Biochemist: The target is an Rha family transcriptional regulator from Comamonadaceae.

Target sequence: MNAQATQIIRALGGSSAAARLFGIAVPSVTKWKKSGIPRPRMMFLELARPDLLVDIDINAATSKAEAPAVQDVAHA

Starting nanobody: QVKLQESGGGLVQPGESLTLSCAVSVRLDSDFVLGWYRQAPGKQREMVASINSAGTAIYLDSVKGRFTVSRDNTKNTVKLQMNSLKPEDTAIYYCNAFLRRRRIYSLYWGQGTQVTVSS

Structural biologist: Every structure and binding outcome here is computed from a model, not measured.

Biochemist: Numbering sequentially along each chain, take the binder's arginine 100 to phenylalanine, in CDR3. Good idea or bad idea?

Structural biologist: Arg100 only grazes the target's Asn59. Bad idea: predicted binding drops sharply. No reliable pose emerges, which that faint contact doesn't explain.

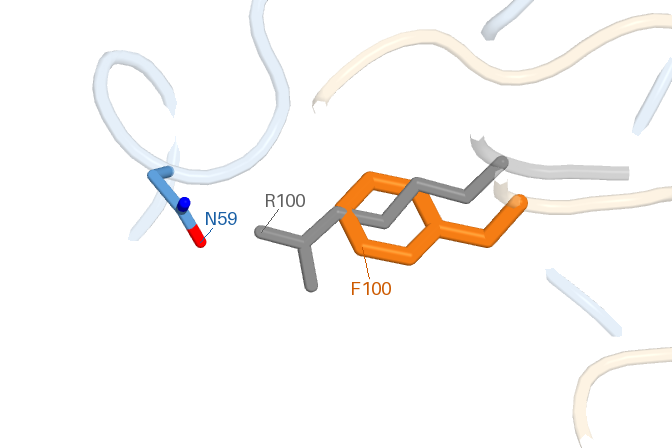
Arginine 100 to phenylalanine, with the old side chain gray, the new one orange and the target's Asn59 blue. Throughout, dashed lines are the polar contacts of just the one model drawn; the discussion ignores those that don't recur across predictions.

Biochemist: After asparagine 52 to alanine, in CDR2, does the nanobody bind more or less avidly?

Structural biologist: Asn52 brushes the target's Met43 and Leu47. Less avidly, the model suggests. Ala52 only skims Leu47, the binder's Tyr105 loses its hydrogen bond to target Glu46, and its Arg100 nears target Arg39, where like charges may repel.

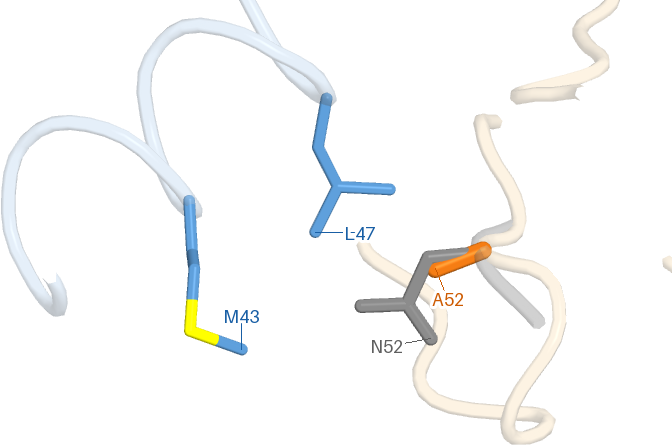
Asparagine 52 to alanine, with target Met43 and Leu47.

Biochemist: Which direction does binding move with asparagine 52 to arginine?

Structural biologist: From the same light contacts, predicted binding moves downward. Arg52 packs against target Met43 and Leu47, hydrogen-bonds to the Met43 backbone and forms a salt bridge with Glu46. But Glu46 loses its packing with the binder's Val33 and its hydrogen bond to Tyr105, so the gains may come at the neighbors' expense.

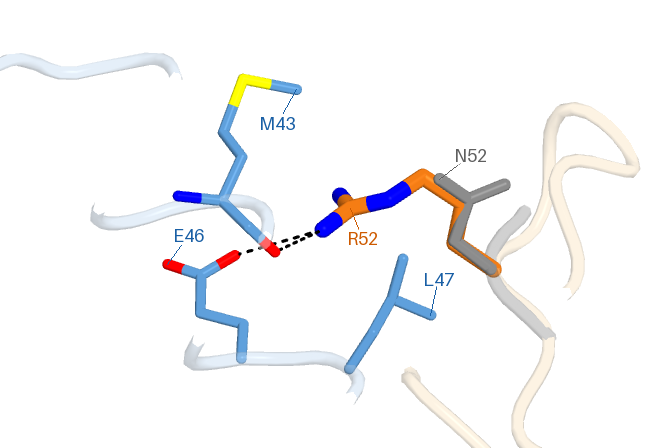
Asparagine 52 to arginine, the old binder laid onto the new pose, with target Met43, Glu46 and Leu47.

Biochemist: State how arginine 103 to lysine, in CDR3, alters the interaction.

Structural biologist: Arg103 forms a salt bridge with target Asp57. The modeled interaction is essentially unaltered, and arginine stays. Lys103 hardly reaches Asp57, and the binder's Tyr105 loses its bond to Glu46, suggesting that neither link is decisive.

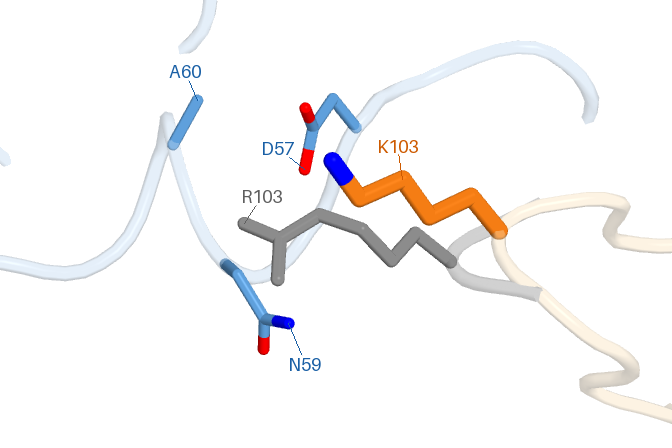
Arginine 103 to lysine, with target Asp57, Asn59 and Ala60.

Biochemist: Valine 33 to arginine, in CDR1: good or bad for binding?

Structural biologist: Val33 rests against target Glu46 and Leu47. Bad; predicted binding falls steeply. The design has no convincing pose, perhaps because arginine is too long to fit, even beside an acidic residue.

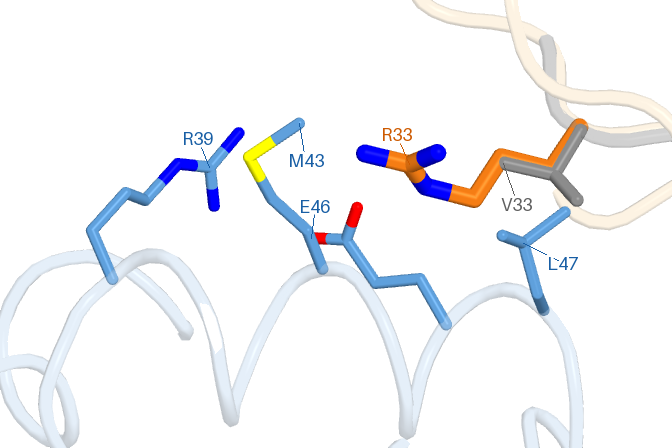
Valine 33 to arginine, laid onto the parent's pose, with target Arg39, Met43, Glu46 and Leu47.

Biochemist: Is binding more or less avid after asparagine 52 to isoleucine?

Structural biologist: Asn52 lightly touches target Met43 and Leu47. Far less avid, by prediction. No dependable complex forms in the model; this CDR2 site may prefer a small polar residue to a branched hydrophobic one.

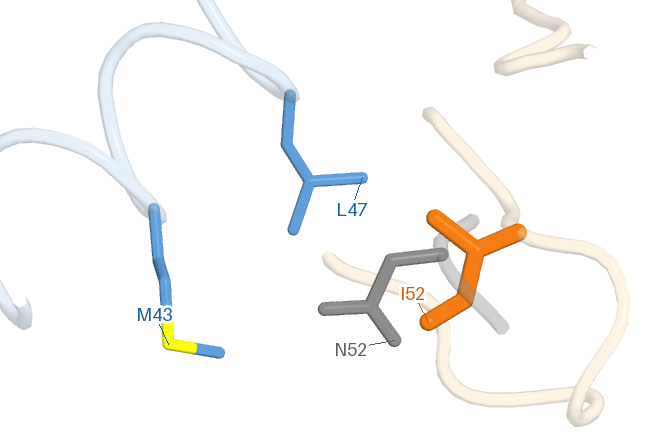
Asparagine 52 to isoleucine, with target Met43 and Leu47.

Biochemist: Which way does binding go with isoleucine 58 to valine, in CDR2?

Structural biologist: The binder's Ile58 lies against target Leu47 and Ala48. Downward, in the model. The pose becomes uncertain, and valine, one carbon smaller, probably covers that hydrophobic patch less well.

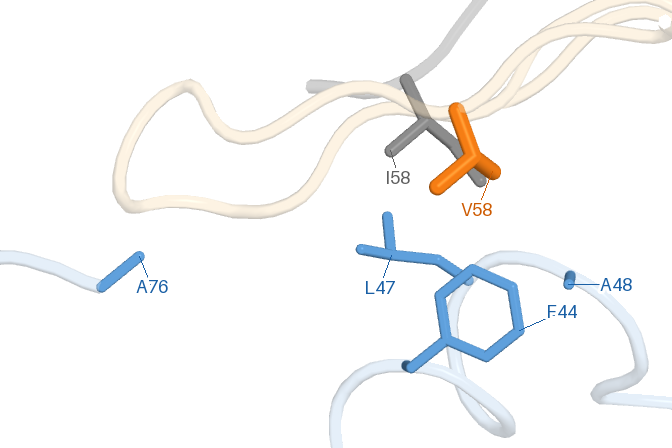
Isoleucine 58 to valine, with target Phe44, Leu47, Ala48 and Ala76.

Biochemist: How does isoleucine 51 to leucine, also in CDR2, alter the interaction?

Structural biologist: Ile51 just grazes target Leu47. The predicted interaction is enhanced, and this becomes the parent sequence. Leu51 is equally peripheral, but the binder's Thr56 now meets Leu47 and its Ile104 meets target Asp55 and Ile56, although Tyr105 loses its bond to Glu46. The benefit looks indirect, perhaps through repositioned loops.

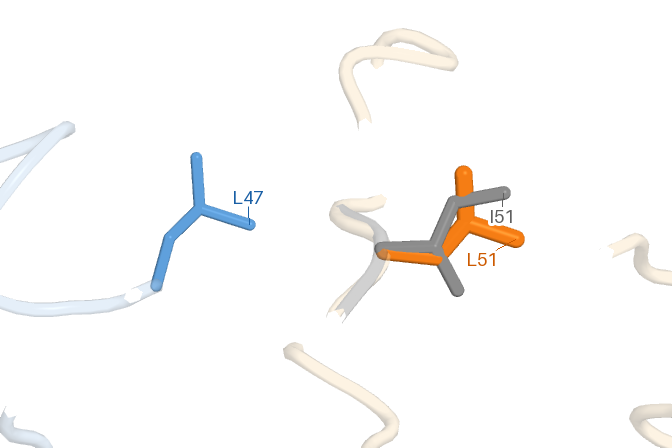
Isoleucine 51 to leucine, with target Leu47.

Biochemist: Isoleucine 58 to leucine in the binder: good idea or bad?

Structural biologist: Ile58 covers target Leu47 and Ala48. Neither, really: computed binding holds steady, so isoleucine stays. Leu58 also reaches target Phe44, while the binder's Thr56 and Phe98 lose their packing against Leu47 and Glu46, respectively. Those changes may cancel.

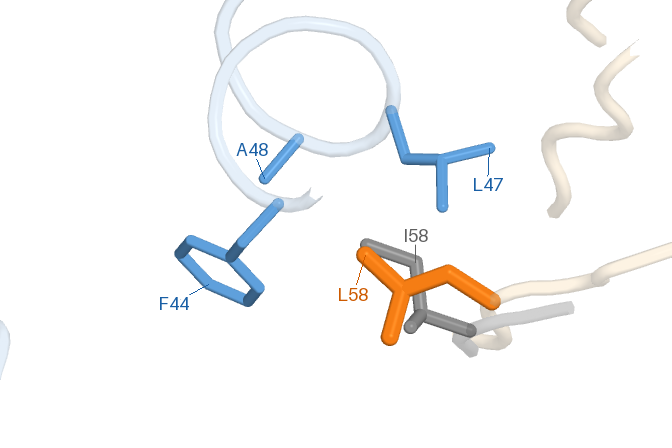
Isoleucine 58 to leucine, with target Phe44, Leu47 and Ala48.

Biochemist: After valine 33 to phenylalanine, does the nanobody hold on more or less avidly?

Structural biologist: Val33 sits against target Glu46 and Leu47. Much less avidly, the prediction says. There is no trustworthy pose, as with arginine, which suggests that space here is limited.

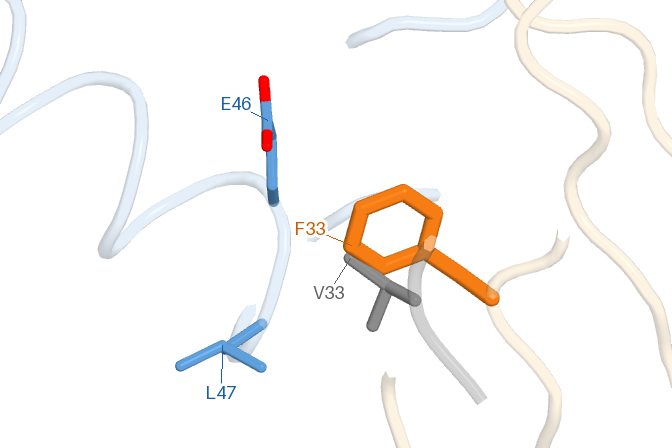
Valine 33 to phenylalanine, with target Glu46 and Leu47.

Biochemist: Where does binding move with aspartate 31 to glutamine, in CDR1?

Structural biologist: Asp31 has no persistent contact with the target. Predicted binding moves downward. Gln31 has none either, yet the binder's Ile104 loses its packing against target Asp55 and Ile56. The local contacts don't explain why.

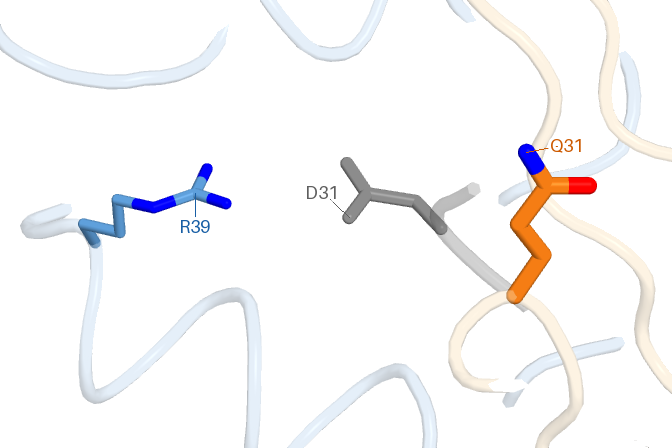
Aspartate 31 to glutamine, with target Arg39.

Biochemist: Tell me how isoleucine 104 to alanine, in CDR3, alters the interaction.

Structural biologist: Ile104 lies across target Asp55, Ile56 and Asp57. The modeled interaction is enhanced, and Ala104 joins Leu51 in the parent sequence. Alanine merely brushes Asp55, and the binder's Leu107 loses its packing against target Val54. Lost contacts don't explain a gain, though less hydrophobic bulk may suit this acidic loop.

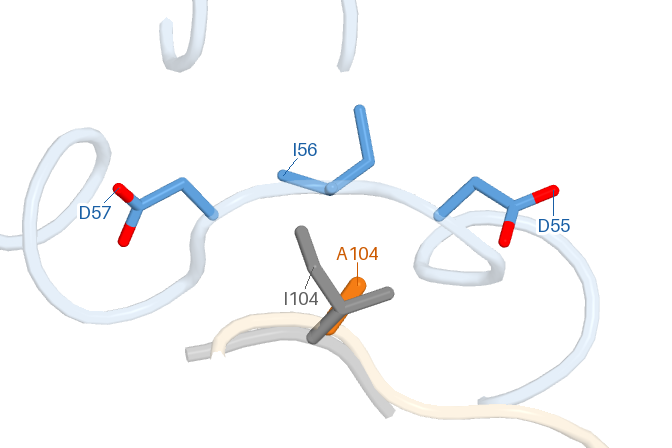
Isoleucine 104 to alanine, with target Asp55, Ile56 and Asp57.

Biochemist: And alanine 104 to glutamate: good or bad idea?

Structural biologist: Ala104 has only that faint touch on target Asp55. Bad idea; expected affinity drops. Glu104 finds no stable partner, although the binder's Leu107 regains Val54. Repulsion from target Asp55 and Asp57 is a plausible cause.

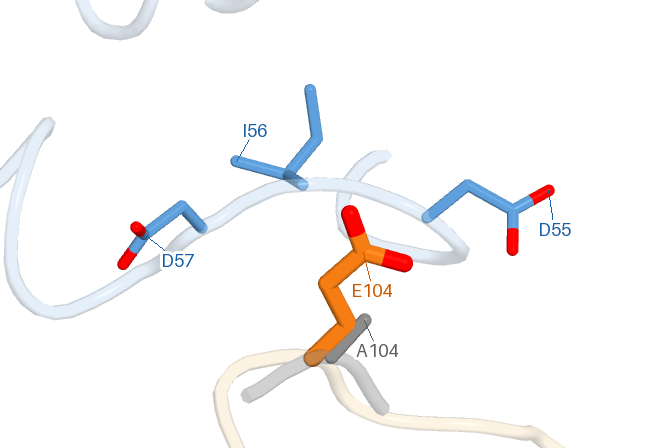
Alanine 104 to glutamate, with target Asp55, Ile56 and Asp57.

Biochemist: With serine 50 to glycine, in CDR2, is binding more or less avid?

Structural biologist: Ser50 nestles against target Leu47 and hydrogen-bonds to its backbone. Far less avid, it seems from the model. No clear pose remains, probably because glycine removes the anchoring hydroxyl and adds flexibility.

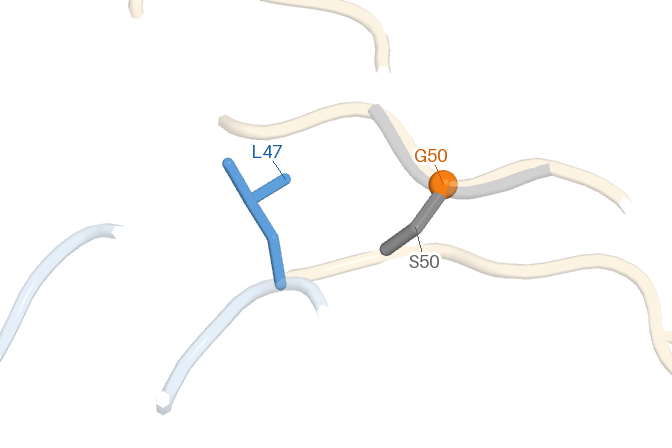
Serine 50 to glycine, laid onto the parent's pose, with target Leu47.

Biochemist: Which direction does binding take with tyrosine 105 to methionine, in CDR3?

Structural biologist: Tyr105 leans on the target's Ile58 and shares a backbone-to-backbone hydrogen bond with its Asp55. Steeply downward, by prediction. Met105 keeps the Ile58 contact but loses the bond. The binder's Arg100 gains a salt bridge to target Glu46, while its Phe98 leaves target Val54. Losing the polar link to the target's backbone may be the main cost.

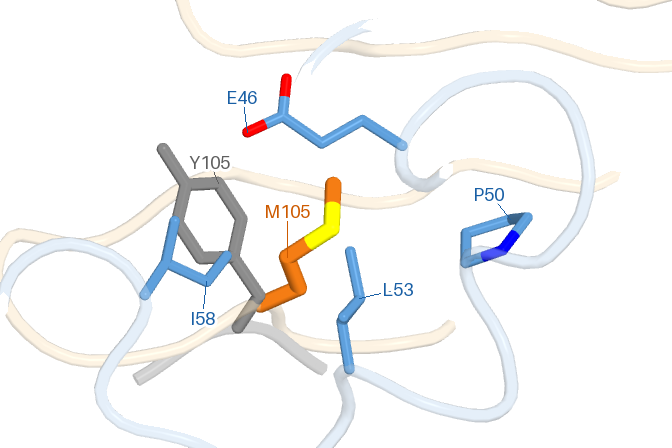
Tyrosine 105 to methionine, with target Glu46, Pro50, Leu53 and Ile58.

Biochemist: State how the tyrosine 105 to asparagine substitution alters the interaction.

Structural biologist: Tyr105 again starts with target Ile58 and the Asp55 backbone as partners. The predicted interaction is enhanced, so the substitution is kept. Asn105 still contacts Ile58 and hydrogen-bonds to the backbones of target Leu53 and Ile56. The binder's Arg100 reaches that same Ile58 but nears the like-charged Arg39, and its Leu107 replaces Phe98 against target Val54. The short amide probably suits the exposed backbone, making bonds that methionine's side chain cannot.

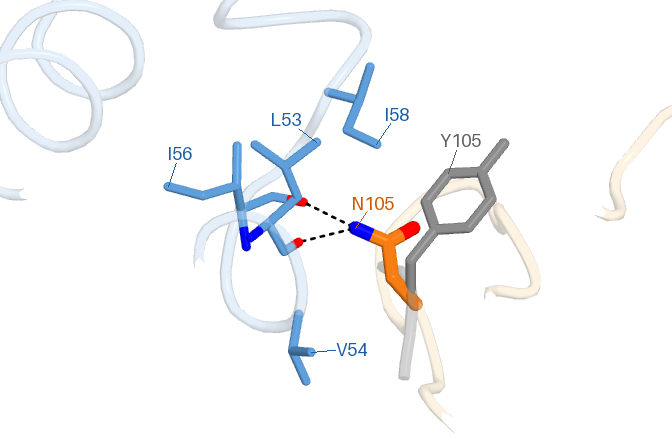
Tyrosine 105 to asparagine, with target Leu53, Val54, Ile56 and Ile58.

Biochemist: Which design is best overall?

Structural biologist: The one combining isoleucine 51 to leucine, isoleucine 104 to alanine and tyrosine 105 to asparagine. It is predicted to bind far better than the starting nanobody, with a confidently modeled interface.

Final sequence: QVKLQESGGGLVQPGESLTLSCAVSVRLDSDFVLGWYRQAPGKQREMVASLNSAGTAIYLDSVKGRFTVSRDNTKNTVKLQMNSLKPEDTAIYYCNAFLRRRRANSLYWGQGTQVTVSS

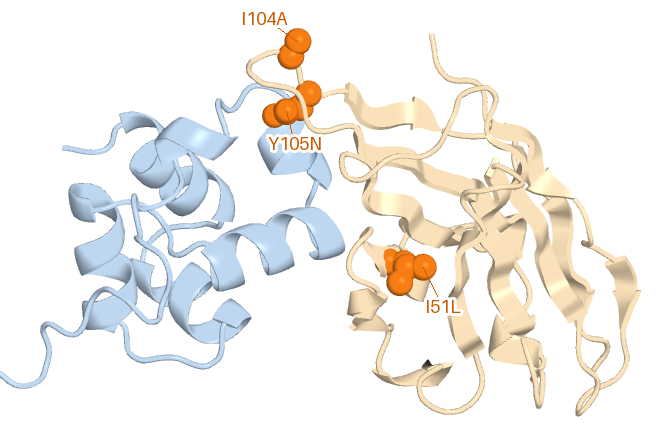
The final complex, target pale blue and binder pale orange, with the substituted side chains as orange spheres.

Biochemist: So what does this target want from a binder?

Structural biologist: The predictions favor a snug fit around the target's helical Leu47, supplied by the binder's Val33, Ser50, Asn52, Thr56 and Ile58. That means a compact side chain at 33, a hydrogen-bonding serine at 50, asparagine at 52 and isoleucine or leucine at 58, with Leu51 apparently helping indirectly.

In CDR3, they favor hydrophobic Phe98 and Leu107 around target Pro50, a small neutral residue at 104 and an amide at 105 that bonds to the target's backbone. The binder's Arg100 and Arg103 pair with target Glu46 and Asp57, though lysine is tolerated at 103.

They disfavor bulk at binder position 33, glycine at 50, valine at 58, phenylalanine at 100, glutamate at 104, methionine at 105 and the substitutions tried at 31 and 52. More contacts alone do not guarantee better predicted binding.